# Swapping antibody residues against a nucleoid-associated protein

A lysine stands out on this target, a positive charge on a strand that also carries glutamates. That strand, with neighboring helices and loops, forms the binding site on the bacterial nucleoid-associated protein UT28_C0001G0047. The binder is an antibody Fv, numbered sequentially along each chain rather than by an antibody scheme.

Target sequence: MLDKAKQLYDLQKKARAIQKELKETEVEAKAANGLVSVVFNGEQHIQEVVIDESLLKPENKRDLEKALQQCIAEAVSRVQALAAEKMKAIAGDLNIPGM

Starting design: VH: EVKLEESGGGLVQPGGSMKLSCAASGFTFLAYLMNWVRQSPEKGLEWVAEISPGVDDPAIYYAESVKERFTILRDDSKSSVYLQMNSLRAEDTGIYYCSREALRIRRYRNNGLDVWGAGTTVTVSS VL: DIQMTQSPTSLSASVGETVTITCRTSENIGKDLTWYQQKQGKSPQVLVYNAATLADGVPSRFSGSGSGTQYSLKINSLQPEDFGTYYCQHYSKGTWTFGGGTKLEIK

Computed backbone of the complex, before any changes:
């Protein structure tokens, strides 16, 4: 039957559309009362790091390090959740045995 | 359907406490920051609090007018956001909306609240 | 904190007219301004992101413009469903700030 080949083509097309959507979607994570932010895209590529100049003093070193760690962890977790949900939708569309 | 549904409003005396709830459905809750915004005839829309996703250490922000009196909470397992309100004042009266912070689109800083619930009314009156 | 001032506070107009609502800011915010529409008895909805980018599903008769400290929302060919209250909004440094609103009434 031709349905296997068609299923592969449809899966590839959907996967490319999702990858494009993820690349264009961005998550901004903020810390230190909005004075530190990072931006990741849905492919987990870092796009931007912003640190307000008021934090660029030696006495703020530990606070800045904690803020960056928090921002990066949040952003990665959020984009991973988005990507996982998109991939789960594809699997549900194409691969539910016994349906 | 992306949906937010608030509950828990009502009448309360000054100095009292109240807890609002917001149930979310139809979207990847773990990916979004959630907010409370209130509305009164005198002040219009007024942002109250924001909470990021995060299991143990969410980023939390409050408007100065509610700081130390209100606590925003989220429970990712129930896709829910809460607002614990203590030491309530007459100026806290209004409609309280739960809202979702939009994700960024590349090249644009689209800082907006793209999904709102219908709101729940809080009346602080003697 | 940033101050956001909308004008006019209220406005009456007829169907088919073109109206413009203004938001002024106390400091330069570039393009980081969002417009909301709130119809009577409903919650707000985003109309415009980034000063000029229409949200999905918003009719093209709406347009936003401006940068720096002055922004406008223009509604061409006003329709009956356009009445309600319009808010501008900015986010900076952990704070969401809304303008005071502009009530648009249909004559």
């Amino acid at each position: 039957m031709l349905d296997k080949a068609k299923q592969l083509y449809d899966l590839q097309k959907k996967a490319r559309a999702i990858q494009k959507e993820l690349k264009e979607t961005e998550v901004e994570a903020k810390a230190a009362n909005g004075l530190v932010s990072v931006v990741f895209n849905g492919e987990q590529h870092i796009q931007e790091v912003v640190i307000d100049e008021s934090l660029l003093k030696p006495e703020n070193k530990r606070d800045l390090e904690k803020a960056l760690q928090q921002c990066i962890a949040e952003a990665v977790s959020r984009v991973q959740a988005l990507a996982a949900e998109k991939m789960k939708a594809i699997a549900g569309d194409l691969n539910i045995p016994g349906m | 359907e992306v949906k937010l549904e608030e509950s828990g409003g009502g009448l309360v005396q000054p100095g009292g406490s109240m807890k609002l709830s917001c149930a979310a459905s139809g979207f990847t809750f773990l990916a979004y920051l959630m907010n409370w915004v209130r509305q009164s005839p005198e002040k219009g829309l007024e942002w109250v609090a924001e909470i990021s996703p995060g299991v143990d250490d969410p980023a939390i922000y409050y408007a100065e007018s509610v700081k130390e009196r209100f606590t925003i909470l989220r429970d990712d397992s129930k896709s829910s956001v809460y607002l614990q309100m203590n030491s309530l004042r007459a100026e806290d009266t209004g409609i309280y909306y739960c809202s979702r912070e939009a994700l960024r689109i590349r090249r644009y800083r689209n800082n907006g609240l793209d999904v709102w619930g219908a709101g729940t009314t809080v009346t602080v009156s003697s | 904190d940033i101050q956001m001032t909308q004008s006019p506070t209220s406005l009456s107009a007829s169907v088919g007219e073109t109206v413009t609502i203004t938001c002024r800011t106390s400091e330069n915010i570039g393009k980081d301004l969002t417009w909301y529409q709130q119809k009577q008895g409903k919650s707000p909805q985003v109309l415009v992101y980034n000063a000029a980018t229409l949200a999905d599903g918003v009719p093209s008769r709406f347009s936003g413009s401006g940068s720096g400290t002055q922004y406008s929302l223009k509604i061409n060919s006003l329709q009956p469903e356009d009445f309600g209250t319009y808010y501008c909004q900015h986010y900076s440094k952990g704070t969401w700030t809304f303008g005071g609103g502009t009530k648009l009434e249909i004559k």

Every structure and outcome here comes from computer prediction, not measurement.

At the start, heavy-chain E50 and E101 form salt bridges with that lysine, target K30. The heavy-chain CDR-H3 loop runs along target E24 and E26, while CDR-H1 and CDR-H2 meet the helix bearing target E74, R78 and L82.

## Trial 1: heavy-chain I to L at position 105

With this CDR-H3 swap, the predicted association is on par with that of the starting design. Both isomers only graze target E24, so reshaping the side chain probably matters little. Heavy-chain R106 gains a salt bridge to target E24 and heavy-chain Y61 meets target K30, without evident benefit. I105 stays.

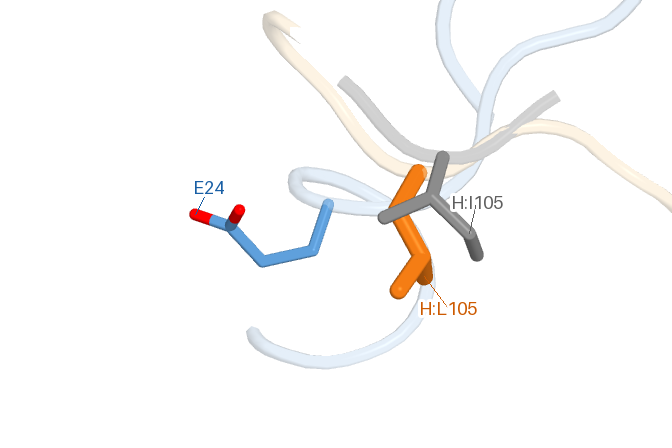
Heavy-chain I to L at position 105 beside target E24, with the old side chain gray, the new one orange and target residues blue. Throughout, dashed lines are the polar contacts of just the one model drawn; the description keeps to bonds found in a majority of the models.

## Trial 2: heavy-chain T to D at position 28, L to G at 103 and R to T at 109

If this trio is tested, it should come out far behind the starting design. Heavy-chain T28 rests against target A81, L82 and E85, heavy-chain L103 covers target T25 and L82, and heavy-chain R109 has no consistent partner. The variant cannot be placed reliably. Aspartate may repel target E85, and glycine gives up a hydrophobic side chain, but the causes cannot be separated. None is kept.

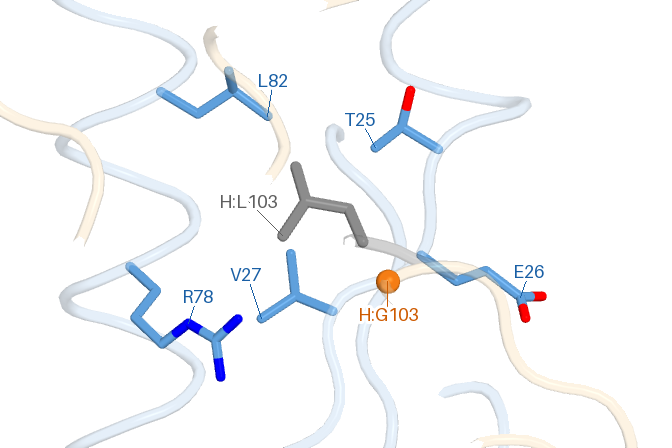
Heavy-chain L to G at position 103, with target T25, E26, V27, R78 and L82.

## Trial 3: heavy-chain L to A at position 33

The alanine variant is expected to bind much less strongly. This CDR-H1 leucine only brushes target K30, E74 and R78, and alanine keeps just a faint touch on R78. Such light contacts hardly explain so large a loss. Perhaps the position needs some bulk to fill space or support neighboring loops. L33 stays.

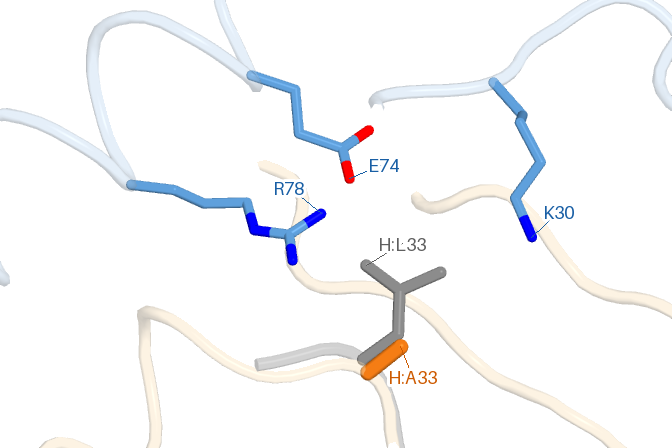
Heavy-chain L to A at position 33, with target K30, E74 and R78.

## Trial 4: heavy-chain R to F at position 104 and light-chain K to Y at 93

The predicted effect of these swaps is much weaker binding. Heavy-chain R104 shares a backbone hydrogen bond with target E26 and forms salt bridges with target E26 and E48. Phenylalanine merely lies against target E26, E28 and V39. Light-chain position 93 exchanges its salt bridge with target D52 for contact with target E74, and the antibody sits differently. Either swap could be responsible, and both are dropped.

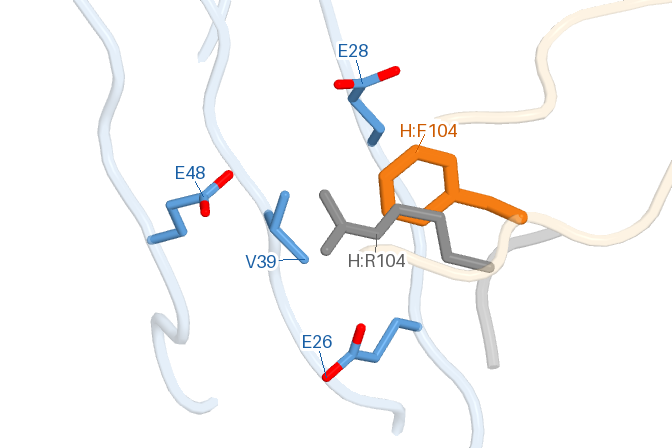
Heavy-chain R to F at position 104, with target E26, E28, V39 and E48.

## Trial 5: heavy-chain A to E at position 31

Bearing this swap, the binder is predicted to bind far less strongly. Heavy-chain A31, in CDR-H1, nestles against target L82 while its backbone hydrogen-bonds to target R78. Glutamate might seem a good partner for that arginine, yet no dependable binding arrangement emerges. A larger, charged side chain probably fits poorly beside the leucine. Alanine stays.

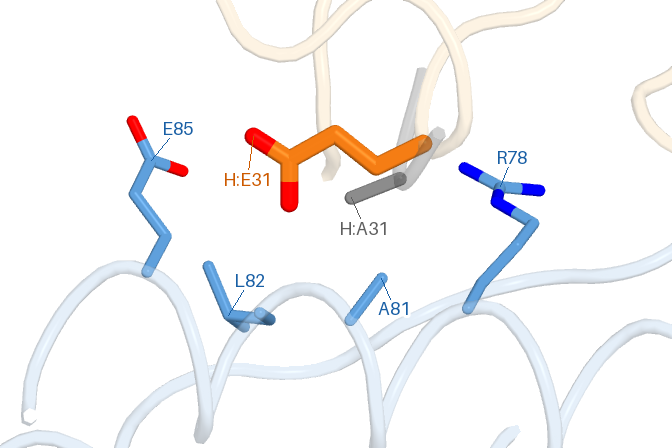
Heavy-chain A to E at position 31, with target R78, A81, L82 and E85.

## Trial 6: heavy-chain S to Q at position 52 and E to R at 101

For the binder carrying this pair, the modelled association is heavily disfavored. Heavy-chain S52 hydrogen-bonds to target E74, and heavy-chain E101 pairs with target K30. After the swaps, the antibody's placement is uncertain. Arginine would bring positive charge toward the lysine, and glutamine may crowd the serine's space. Neither is tested alone, and neither is kept.

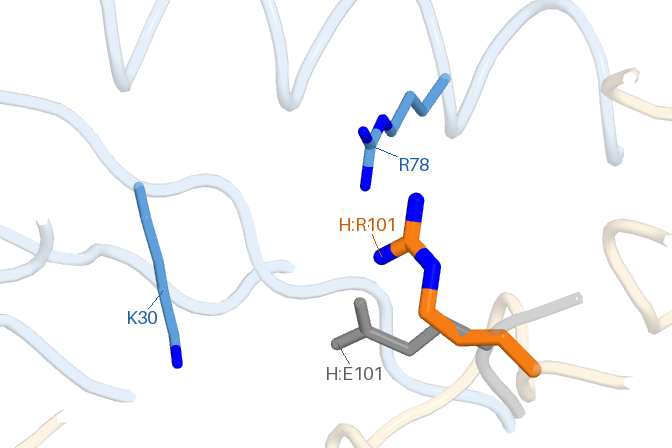
Heavy-chain E to R at position 101, with target K30 and R78.

## Trial 7: heavy-chain D to I at position 57 and R to L at 104

If this pair is tested, it should come out ahead of the starting design. In CDR-H2, D57 hardly reaches target Q70, whereas I57 hydrogen-bonds to it through the backbone. Heavy-chain L104 gives up the arginine's salt bridges but keeps the packing and backbone bond with target E26.

Elsewhere, heavy-chain V55 settles on target A73, and heavy-chain R106 and R109 form salt bridges with target E24 and E28, respectively. These may offset the lost charge pairs, though neither swap can take the credit alone. Both enter the best design so far.

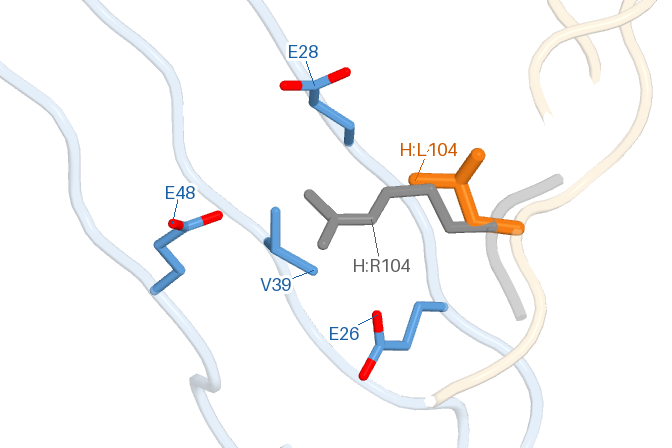
Heavy-chain R to L at position 104, with target E26, E28, V39 and E48.

## Trial 8: heavy-chain G to A at position 54

The alanine variant is expected to bind about as strongly as the best design so far. This CDR-H2 glycine skims target E74, and alanine has no lasting target contact. The added methyl group apparently finds nothing useful to touch. G54 stays.

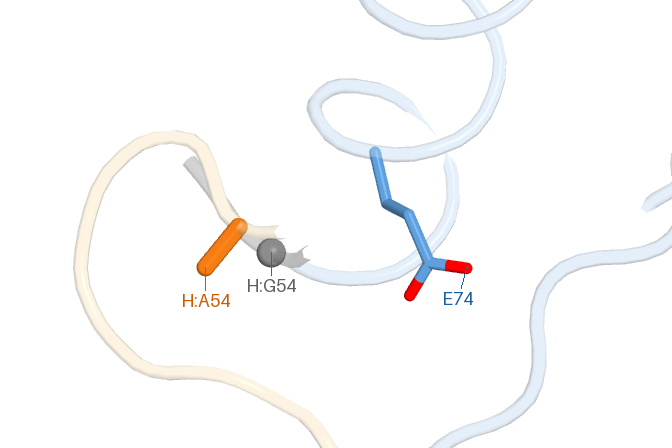
Heavy-chain G to A at position 54, with target E74.

## Trial 9: heavy-chain A to Y at position 59

The predicted effect of this CDR-H2 swap is stronger binding. Alanine scarcely meets target K30 and E74. Tyrosine spreads across target K30, A31, N33 and G34 and hydrogen-bonds to the G34 backbone, a bond that heavy-chain Y61 relinquishes. A broad ring with a polar tip plausibly suits this strand and loop.

Heavy-chain L33 also closes on target K30, heavy-chain E101 regains its salt bridge there, and the heavy-chain G54 backbone bonds to target E74. Y59 is carried forward.

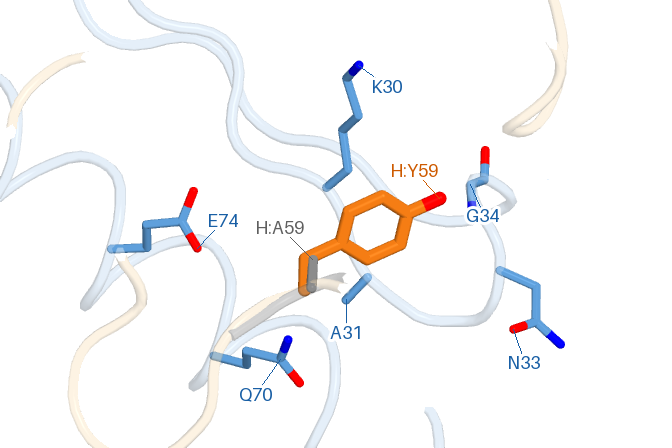
Heavy-chain A to Y at position 59, with target K30, A31, N33, G34, Q70 and E74.

## Trial 10: heavy-chain S to A at position 52, Y to N at 59 and L to F at 103

Bearing these swaps, the binder is expected to bind far less strongly than the best design so far. A52 lacks the hydroxyl that bonds to target E74. N59 bonds to the backbone of target K30 but loses the ring's broad coverage, and heavy-chain E50 loses its salt bridge to that lysine. F103 adds target V27 to its contacts with T25 and L82. The losses may outweigh that extra packing, although no swap is isolated. All are dropped.

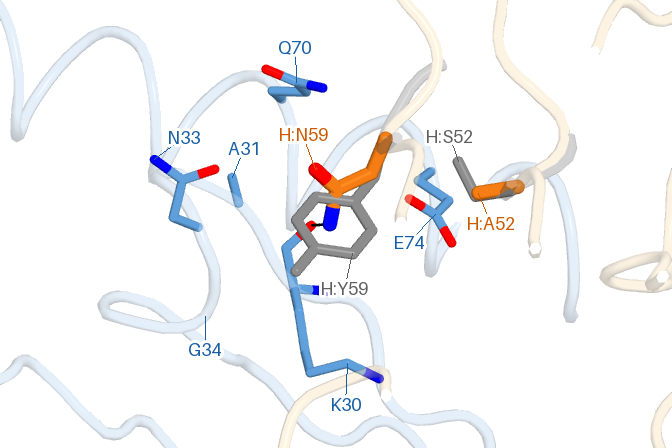
Heavy-chain Y to N at position 59 and S to A at 52, with target K30, A31, N33, G34, Q70 and E74.

## Trial 11: heavy-chain Y to A at position 59, L to R at 104 and R to K at 107

With this trio, the predicted association is strongly disfavored relative to the best design so far. A59 barely reaches target K30, and heavy-chain L33 and E101 lose their hold on that lysine. R104 keeps the backbone bond to target E26 and adds a salt bridge to target E28. Position 107 only grazes target E26 either way. Given trial 9, removing the tyrosine probably contributes, but the others may too. None is kept.

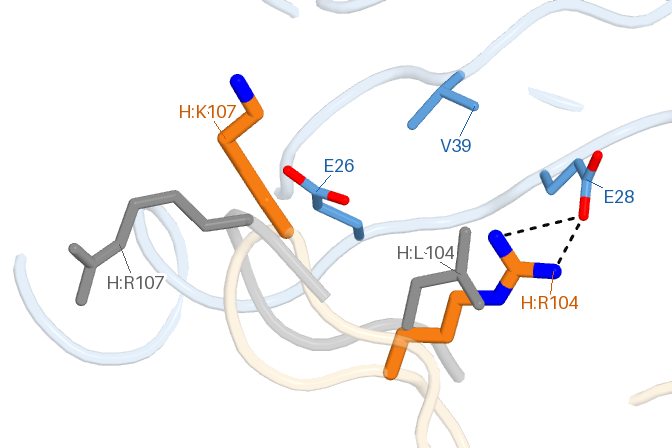
Heavy-chain L to R at position 104 and R to K at 107, with target E26, E28 and V39.

## Trial 12: heavy-chain L to V at position 33

If this swap is tested, it should come out level with the best design so far. Leucine now leans on target K30, whereas valine just brushes target R78, and heavy-chain G54 loses its bond to target E74. Valine may supply enough bulk where alanine did not, though alanine was tried in an earlier design. L33 stays.

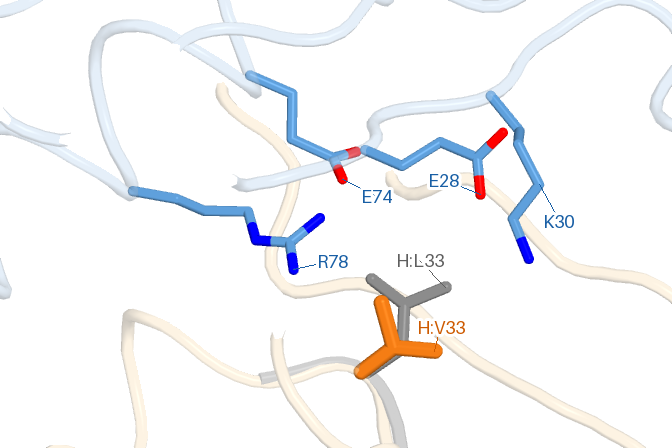
Heavy-chain L to V at position 33, with target E28, K30, E74 and R78.

## Trial 13: heavy-chain L to N at position 104

The asparagine variant is expected to bind about as strongly. Like leucine, it lies against target E26 and keeps the backbone bond, suggesting that a hydrophobic side chain is optional here. Heavy-chain R106 loses both its salt bridge with target E24 and an unfavorable approach to target K23, changes that may cancel. L104 stays.

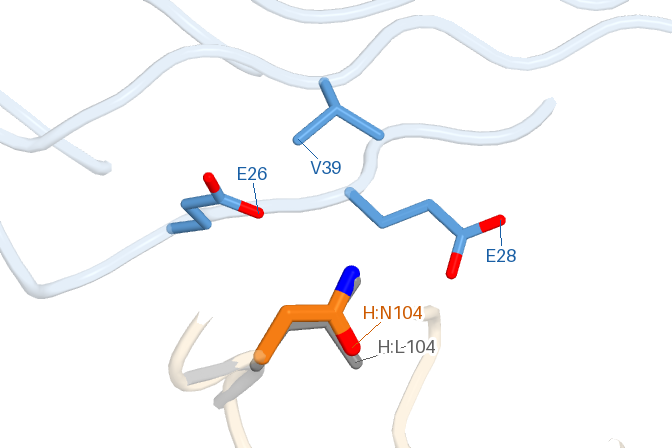
Heavy-chain L to N at position 104, with target E26, E28 and V39.

## Trial 14: heavy-chain L to Q at position 104

The predicted effect of glutamine is that binding gets neither stronger nor weaker. It preserves leucine's contacts with target E26 and adds a hydrogen bond to target E28, while heavy-chain L103 slips off target T25. Again, the backbone pairing seems to matter more than the side chain. Leucine is retained.

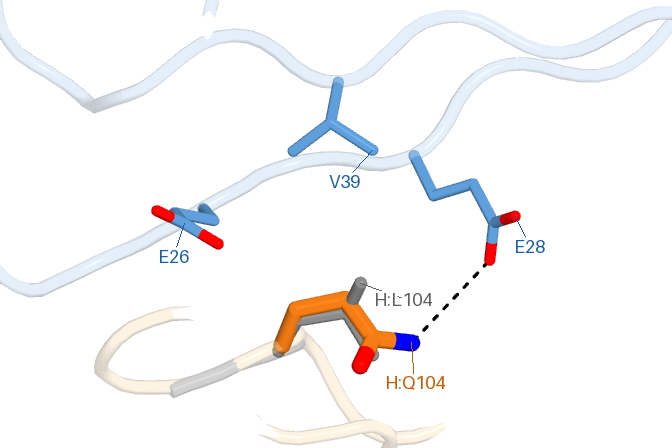
Heavy-chain L to Q at position 104, with target E26, E28 and V39.

## Trial 15: heavy-chain S to Y at position 52, I to Q at 57 and Y to E at 59

Bearing these swaps, the binder is predicted to bind less strongly. Y52 lies against target K30 instead of bonding to target E74. Q57 makes a backbone bond to target Q70, which I57 by now only skims. E59 keeps much of tyrosine's packing and bonds to the backbone of target A32, N33 and G34.

However, the antibody shifts, and heavy-chain E50 loses its salt bridge to target K30. The new bonds apparently cannot compensate, and all three swaps are dropped.

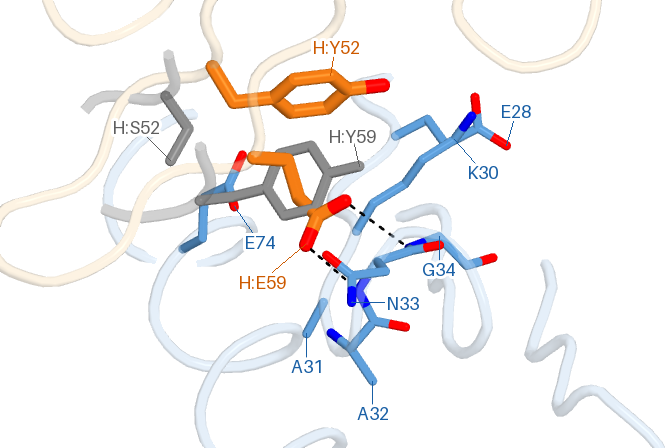
Heavy-chain Y to E at position 59 and S to Y at 52, with target E28, K30, A31, A32, N33, G34 and E74.

## Trial 16: heavy-chain L to V at position 33, R to G at 107 and N to H at 111

For the binder carrying this trio, the predicted association is favored over that of the best design so far. V33 gives up packing on target K30 and lightly touches target E74 and R78. Position 107 still only grazes target E26. H111 packs against and hydrogen-bonds to target E28, which asparagine hardly reached.

Heavy-chain L104 gains contact with target V39, while target E28 loses its salt bridge with heavy-chain R109 and comes near the like-charged heavy-chain E101. Valine alone made no clear difference in trial 12, so histidine, glycine or the combination probably supplies the gain. All three are kept.

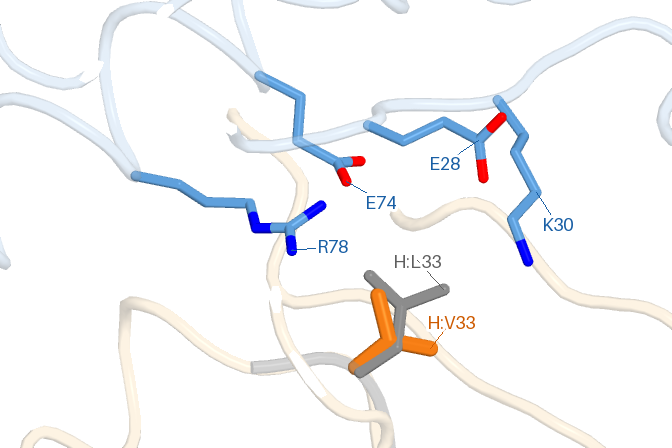
Heavy-chain L to V at position 33, with target E28, K30, E74 and R78.

## The resulting design

The best design overall comes from trial 16 and carries heavy-chain V33, I57, Y59, L104, G107 and H111, with the light chain unchanged. It is predicted to bind far more strongly than the start, with a confidently modelled interface.

Final design: VH: EVKLEESGGGLVQPGGSMKLSCAASGFTFLAYVMNWVRQSPEKGLEWVAEISPGVDIPYIYYAESVKERFTILRDDSKSSVYLQMNSLRAEDTGIYYCSREALLIRGYRNHGLDVWGAGTTVTVSS VL: DIQMTQSPTSLSASVGETVTITCRTSENIGKDLTWYQQKQGKSPQVLVYNAATLADGVPSRFSGSGSGTQYSLKINSLQPEDFGTYYCQHYSKGTWTFGGGTKLEIK

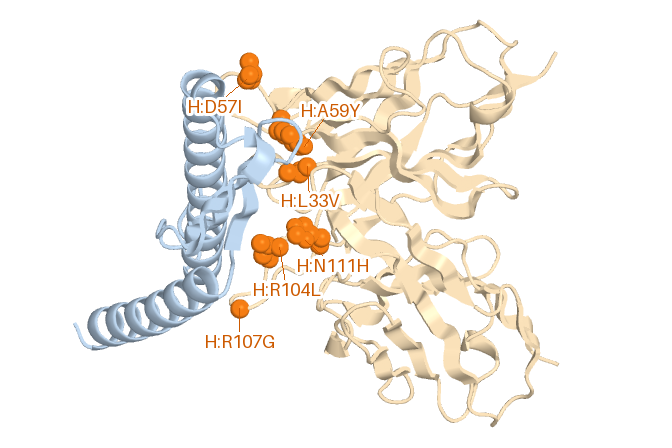
The whole final complex, with the target pale blue, the binder pale orange and side chains that differ from the start as orange spheres.

## What this target wants from a binder

Around target K30, the predictions favor acidic partners at heavy-chain 50 and 101, and a tyrosine at heavy-chain 59 that extends to target G34. Light-chain Y91 also rests on that lysine, and light-chain K93 pairs with target D52.

Along target E24 to E28, they favor backbone pairing through heavy-chain 104 and 106, with leucine, asparagine or glutamine all acceptable at 104. The favored design offers heavy-chain R106 to target E24, R109 to target E26 and E48, and H111 to target E28.

Against the helix, they favor compact heavy-chain residues, A31 at target R78 and L82 and S52 at target E74, with T28 and L103 adding packing. Heavy-chain 33 appears to need the bulk of valine or leucine.

The clearest swaps to avoid are glutamate at heavy-chain 31 and alanine at heavy-chain 33. On evidence from combined swaps only, the predictions also discourage replacing heavy-chain S52, Y59 or L103, reversing the charge at heavy-chain 101, and pairing heavy-chain F104 with light-chain Y93.